The target is a transglutaminase from Betaproteobacteria.

Target sequence: MLLIANWYATASPDLALLQQQLVARFGPARINLLHDWGRLVASASTLSDAEKLRRINDFFNQNIGFDDDRAIWQESDYWATPLETIGRGRGDCEDFAIAKYFSLQLAGVPVRKMRLIYVRASTPTATGTAQQAHMVLAYYANARAEPVLLDNLQGSIQPASRRRDLQPVFSFNGEGIYPGIAGTTTASAGPLGRLSRWERLLQRARSEGFH

Starting nanobody, numbered sequentially along the chain: QVQLQESGGGLVQPGSSLRLSCAASGFTFSNPNMHWVRQAPGKGPEWVSIINYDGDYTNYATSVKGRFSISRDNPSKTLYLQMNSLRPEDSAVYYCARPKGWRISTDDADLEYYYRGQGTQVTVSS

Here is the predicted structure of the unmutated complex.
Amino acid sequence: MLLIANWYATASPDLALLQQQLVARFGPARINLLHDWGRLVASASTLSDAEKLRRINDFFNQNIGFDDDRAIWQESDYWATPLETIGRGRGDCEDFAIAKYFSLQLAGVPVRKMRLIYVRASTPTATGTAQQAHMVLAYYANARAEPVLLDNLQGSIQPASRRRDLQPVFSFNGEGIYPGIAGTTTASAGPLGRLSRWERLLQRARSEGFH
Amino acid sequence: QVQLQESGGGLVQPGSSLRLSCAASGFTFSNPNMHWVRQAPGKGPEWVSIINYDGDYTNYATSVKGRFSISRDNPSKTLYLQMNSLRPEDSAVYYCARPKGWRISTDDADLEYYYRGQGTQVTVSS
């Protein structure tokens, strides 16, 4: 059936409402992708965290086109919800990381285990290295663990220690914004305009039916 | 190899100022956030300050806020701590510190979570 509700009583987005919004805003071309996503989230809800990570990472990396403006340009001004990313069929690194974050949360991964992390990435060039802003999703099995990283630029999920090209700068999730990664200090309002983009994204996600 | 070398400490009177420096090498200095952590004799380490990669965010321990100022010069790969209105309780070894990785730390003063140098001694006495 098209609806994803099941008797395990997990909170699922209303796919009929999401489909109506997707068609109204982006046309009908990606209805099947939306349904594939809904089935993925529902089926993943009973799996281990490791399987949730793998399947959701693969879904977005394989089905969403990447806008390759990060090599020259700074971060995007607009942060998309999962519906917007699926409906457009394209996104930048923030859109990928955010879509994976929400999908994992819907599949039952606790927010406290996830951080969206802004990084500076080192990329080889003909004469040295280029530095650029990038965003990845980090999953922590527990607070003391080294995280694994979900990255639209890498096909496999890797532990952070194997990503020497990345340096974390700040992080956030639904619980707050953190300067860097370390510490118990939660910044309620970052020194960056990124808090208002995150808050606006959360509002749109709620209006779309994400809880 | 990450290398950090602190300098600029010394023996000074209360109310004096000192500027600590930290020379960095072995990594892209402009990428990570940087910290100062200090340790007084016979006491545990104390987190002092943070500056983010481009310098547009700083924060300080309550005990030093308003007296100390952290800064960085990314082209010269140097971190600074300007310490004004020094007090005897500021006496410590001061460490330039770079976080070692991606773990969520519950203790910002824990030196295990940083690369650091040998430190520079600051002694404030009348």

Every structure and every effect on binding described here is computed rather than measured.

## Mutant 1: S105N

Ser105, in the binder's CDR3, rests against Ala182 in a target loop. With asparagine here, predicted affinity is higher, and the mutant becomes the incumbent. Asn105 makes main-chain hydrogen bonds to the backbone of target Ile181 and Gly183, while binder Asp108 loses its bond to Gly183. Since the new bonds join backbone to backbone, asparagine probably helps by adjusting the local conformation.

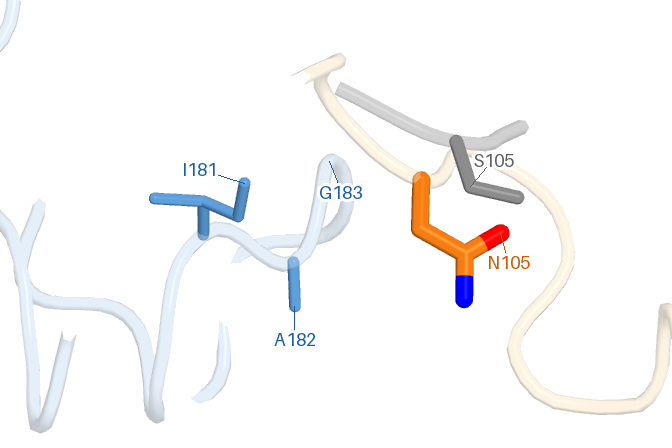
S105N beside target Ile181, Ala182 and Gly183, with the old side chain gray, the new one orange and target residues blue. Here and below, any dashes link polar atoms that lie close in one sampled model; the description keeps to bonds found in a majority of the models.

## Mutant 2: N31E

Asn31 of CDR1 hydrogen-bonds to target Arg120, Ser122 and Gln131 and lies against Gln167. Glutamate is predicted to weaken binding, so Asn31 stays. Of those contacts, only the one with Gln167 survives, and others shift across the interface. A nearby arginine might seem to invite an acid, but the site appears to prefer an amide, which can donate hydrogen bonds as well as accept them.

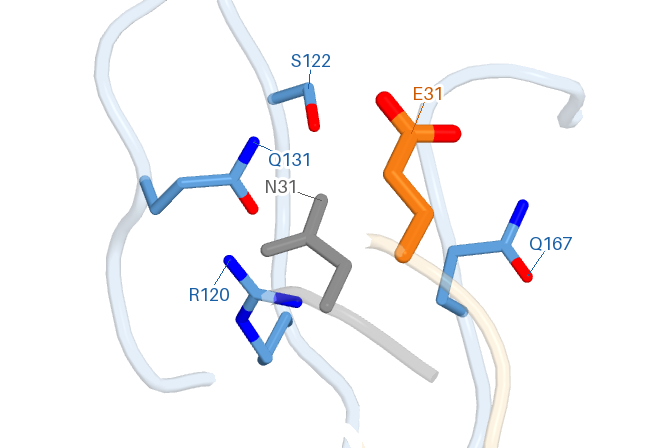
N31E with target Arg120, Ser122, Gln131 and Gln167.

## Mutant 3: Y57R

In the incumbent, Tyr57 of CDR2 leans on target Ala189 and Gly190. The arginine mutant comes out behind in the prediction and is dropped. Arg57 meets target Leu192 instead, and although contacts form elsewhere, binder Tyr53 loses a hydrogen bond to target Arg194. A flexible, charged chain may cover this surface less well than a flat ring.

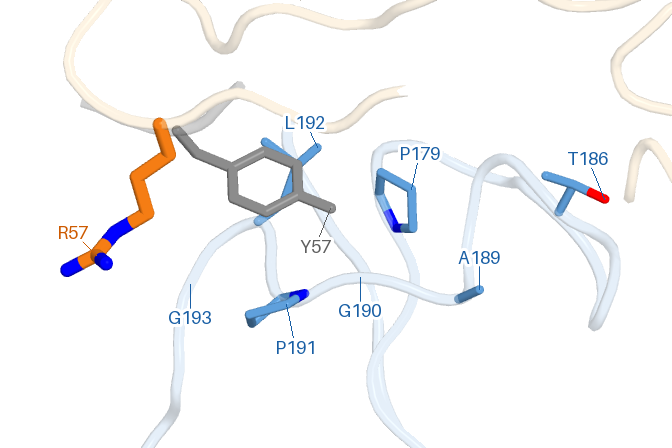
Y57R near target Pro179, Ala189, Gly190 and Leu192.

## Mutant 4: P32Y

Pro32 in CDR1 only grazes Gln167, on a target strand. Predicted affinity increases with tyrosine, making S105N+P32Y the incumbent. Tyr32 both lies against Gln167 and hydrogen-bonds to it. The likely advantage is reach: the larger side chain engages a polar group that proline leaves almost unused, without displacing other contacts.

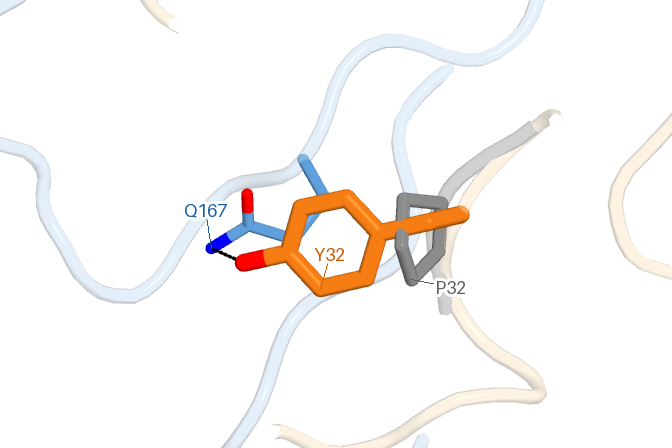
P32Y next to target Gln167.

## Mutant 5: R103F

Arg103 in CDR3 hydrogen-bonds to the backbone of Arg144 in a target loop. Predicted affinity is much lower with phenylalanine, and the incumbent stands. The ring settles against target Ala145 and Glu146, but the hydrogen bond is gone, and binder Ile104 loses contact with target Arg115. Aromatic packing seems a poor substitute for arginine's polar interactions.

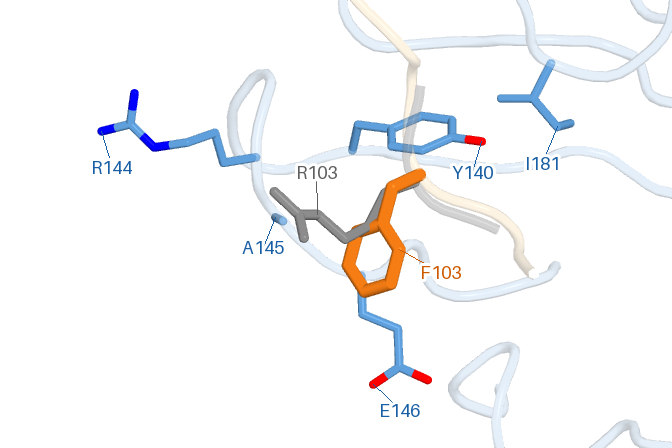
R103F alongside target Arg144, Ala145 and Glu146.

## Mutant 6: Y57S

Binder Tyr57 now sits against target Pro179 and Ala189. Changing it to serine is predicted to weaken binding greatly, so tyrosine is retained. Ser57 makes only glancing contact with target Ala189 and Gly190. Serine still offers a hydroxyl, which suggests that tyrosine's value lies in its ring and its length.

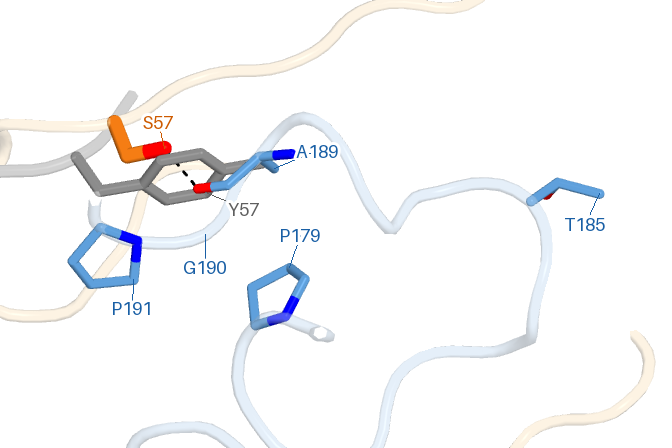
Y57S with target Pro179, Ala189 and Gly190.

## Mutant 7: Y53E

Tyr53 of CDR2 lies across target Arg120 and Val169 and hydrogen-bonds to Arg194. The glutamate mutant comes out far behind in the prediction and is set aside. Glu53 does form a salt bridge with Arg120, but the ring's contacts disappear, as do the bonds from binder Asn33 and Asn105 to the backbone of target Val169 and Ile181, respectively. The charge pair apparently cannot repay those losses.

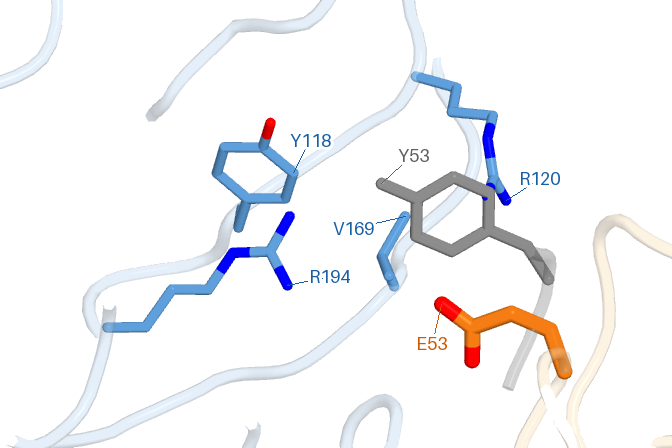
Y53E among target Arg120, Val169 and Arg194.

## Mutant 8: N31E beside Tyr32

This mutation returns with Tyr32 next door in the binder, where Asn31 still bonds to target Arg120, Ser122 and Gln131. Predicted affinity decreases sharply, and the incumbent is unchanged. Glu31 merely brushes those residues and Gln167. Binder Asp108 gains hydrogen bonds, while Asn105 loses its bond to target Ile181. In both backgrounds, the longer, charged side chain seems unable to reproduce asparagine's network.

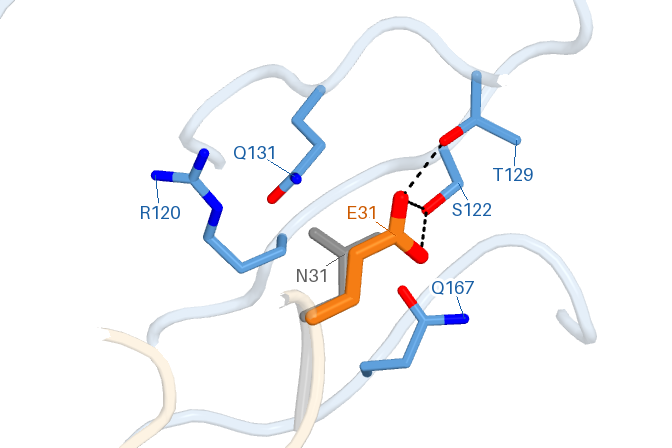
N31E in the Tyr32 background, with target Arg120, Ser122, Gln131 and Gln167.

## Mutant 9: I104Y

Ile104 in CDR3 nestles against target Arg115 and Tyr140. With tyrosine, predicted affinity is far lower, so isoleucine stays. Tyr104 keeps both contacts and even adds a hydrogen bond to Arg115, but neighbouring binder Asn105 loses its backbone bond to target Ile181. The bulky ring may nudge CDR3 out of position, though the contacts alone hardly explain so large a drop.

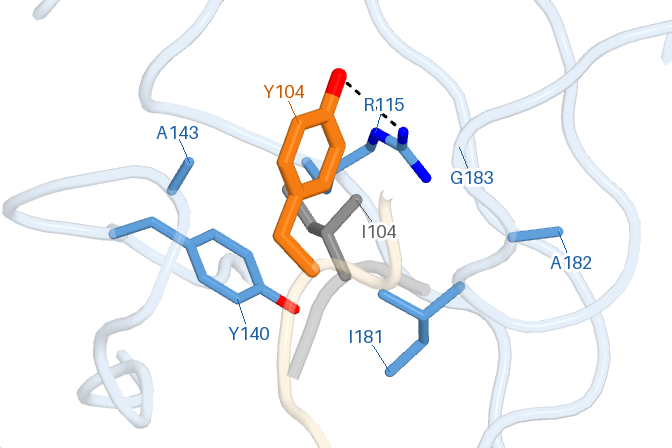
I104Y with target Arg115, Tyr140 and Ile181.

## Mutant 10: I104M

Methionine is next to replace binder Ile104 against target Arg115 and Tyr140. Predicted affinity decreases, and the mutation is not kept. Met104 retains both partners and gains a backbone bond to target Ala143, yet the bond between binder Asn105 and target Ile181 goes again. Together with the tyrosine result, this suggests that compact, beta-branched isoleucine holds the loop in a better shape.

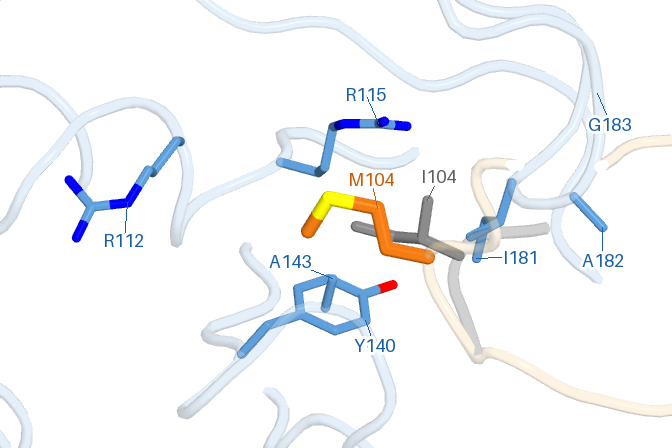
I104M near target Arg115, Tyr140, Ala143 and Ile181.

## Mutant 11: N52S

Asn52 of CDR2 has only a marginal contact with target Val169. Serine is predicted to strengthen binding, and the incumbent becomes S105N+P32Y+N52S. Ser52 has no consistent contact with the target, so the contacts do not explain the gain. A smaller residue might let CDR2 settle more comfortably, but that is conjecture.

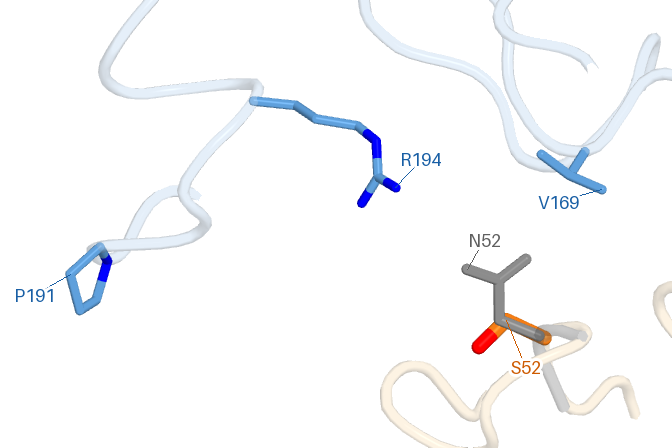
N52S with target Val169, Pro191 and Arg194.

## Mutant 12: Y57I

In this incumbent, binder Tyr57 rests on target Pro179. Isoleucine puts the mutant far behind in the prediction, and it is discarded. Ile57 loses Pro179 and scarcely reaches target Ala189. Charged, small polar and aliphatic replacements have all fallen short, so the position probably needs the breadth of an aromatic ring.

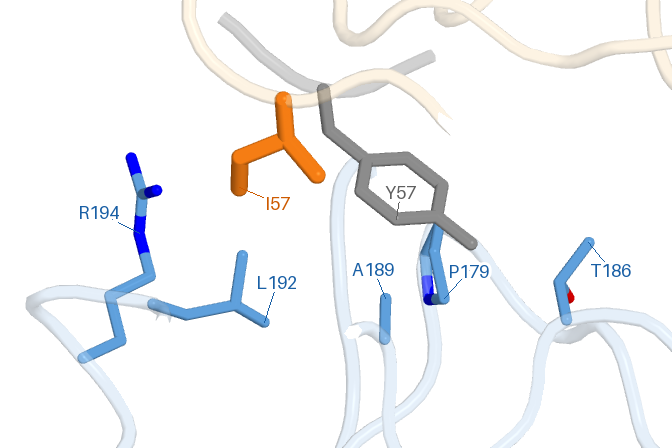
Y57I near target Pro179, Ala189 and Leu192.

## Mutant 13: R103E

Binder Arg103 runs along target Arg144, Ala145 and Glu146, bonding to the backbone of Arg144. Reversing its charge lowers predicted affinity steeply, and arginine remains. Glu103 still touches Arg144 and Glu146 but loses Ala145 and the hydrogen bond. Like phenylalanine, it has no side-chain donor for a backbone carbonyl, which may explain both results. Repulsion from Glu146 could add to the cost.

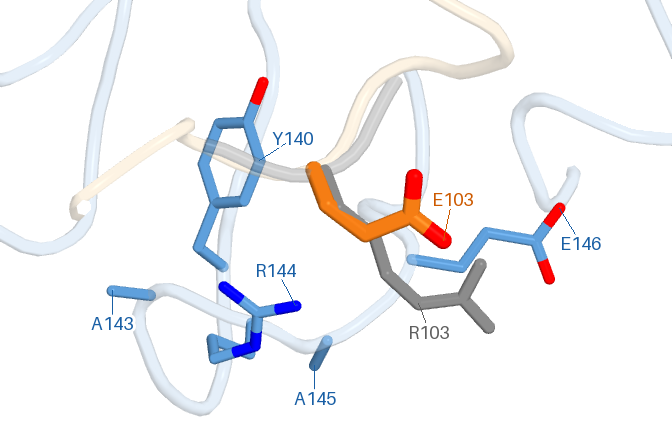
R103E beside target Arg144, Ala145 and Glu146.

## Mutant 14: D108E

Asp108 in CDR3 lightly touches target Ala182 and Thr184. Predicted affinity is essentially unchanged with glutamate, so the incumbent keeps aspartate. Glu108 makes the same faint contacts, and binder Arg103 loses its packing against target Arg144. The position seems peripheral enough to accept either acid.

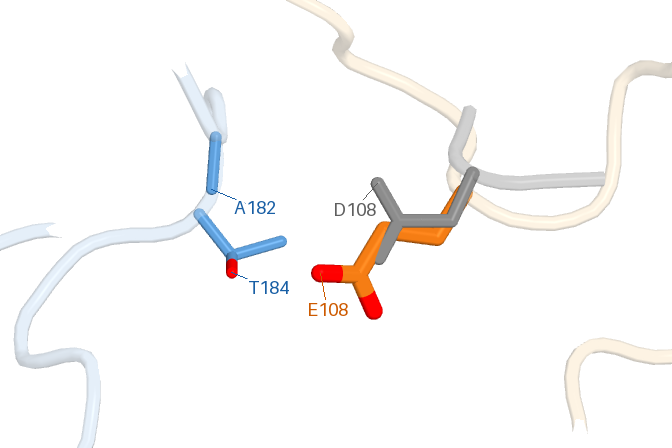
D108E with target Ala182 and Thr184.

## Mutant 15: W102M

Trp102 of CDR3 fills a hydrophobic pocket lined by target Ile117, Val119, Pro147, Leu149, Ala160, Leu166 and Pro168, while its backbone bonds to Tyr140. Methionine is predicted to weaken binding severely and is not carried forward. Met102 keeps the backbone bond and much of the lining, and picks up target Ile181, but no longer reaches Ile117 or Val119. The slimmer side chain probably leaves the pocket underfilled.

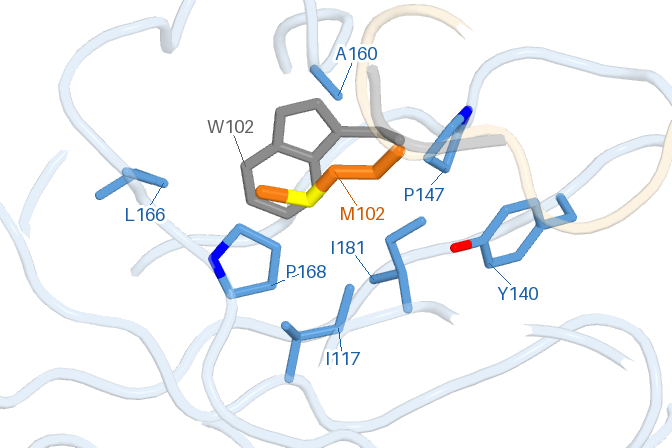
W102M among target Ile117, Tyr140, Pro147, Ala160, Leu166 and Pro168.

## The resulting design

The best design of the series is S105N+P32Y+N52S. Its predicted affinity is far higher than that of the starting nanobody, and its interface is modelled with confidence.

Final sequence: QVQLQESGGGLVQPGSSLRLSCAASGFTFSNYNMHWVRQAPGKGPEWVSIISYDGDYTNYATSVKGRFSISRDNPSKTLYLQMNSLRPEDSAVYYCARPKGWRINTDDADLEYYYRGQGTQVTVSS

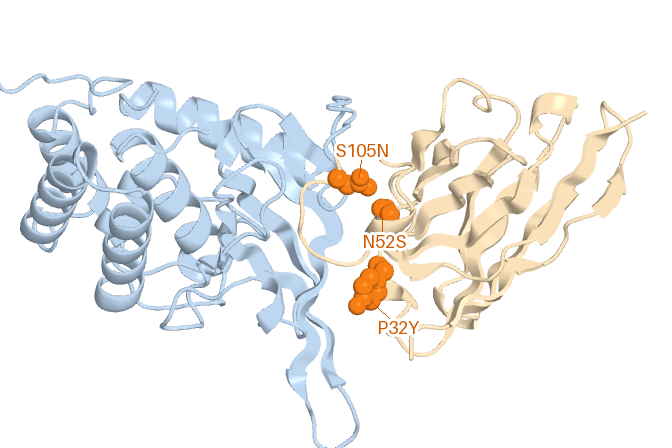
The whole final complex, with the target pale blue, the binder pale orange and the side chains of S105N+P32Y+N52S as orange spheres.

## What this target wants

In CDR3, the predictions favor tryptophan at 102 to fill the hydrophobic pocket, arginine at 103 to bond to the backbone of target Arg144, and compact isoleucine at 104 against target Arg115 and Tyr140. Asparagine at 105 appears to support backbone pairing with target Ile181 and Gly183.

In CDR1, they favor neutral hydrogen-bonding side chains: Asn31 facing target Arg120 and Gln131, and Tyr32 reaching target Gln167. In CDR2, they favor the rings of Tyr53, over target Arg120 and Val169, and Tyr57, on target Pro179. Serine is preferred to asparagine at binder position 52 for reasons that remain unclear, while either acid serves at 108.

The predictions argue against glutamate at binder positions 31, 53 and 103, even though each lies near a target arginine. They also disfavor removing the aromatic rings at 57 and 102 or introducing them at 103 and 104. An added hydrogen bond or salt bridge is not expected to help when it costs existing packing or backbone bonds.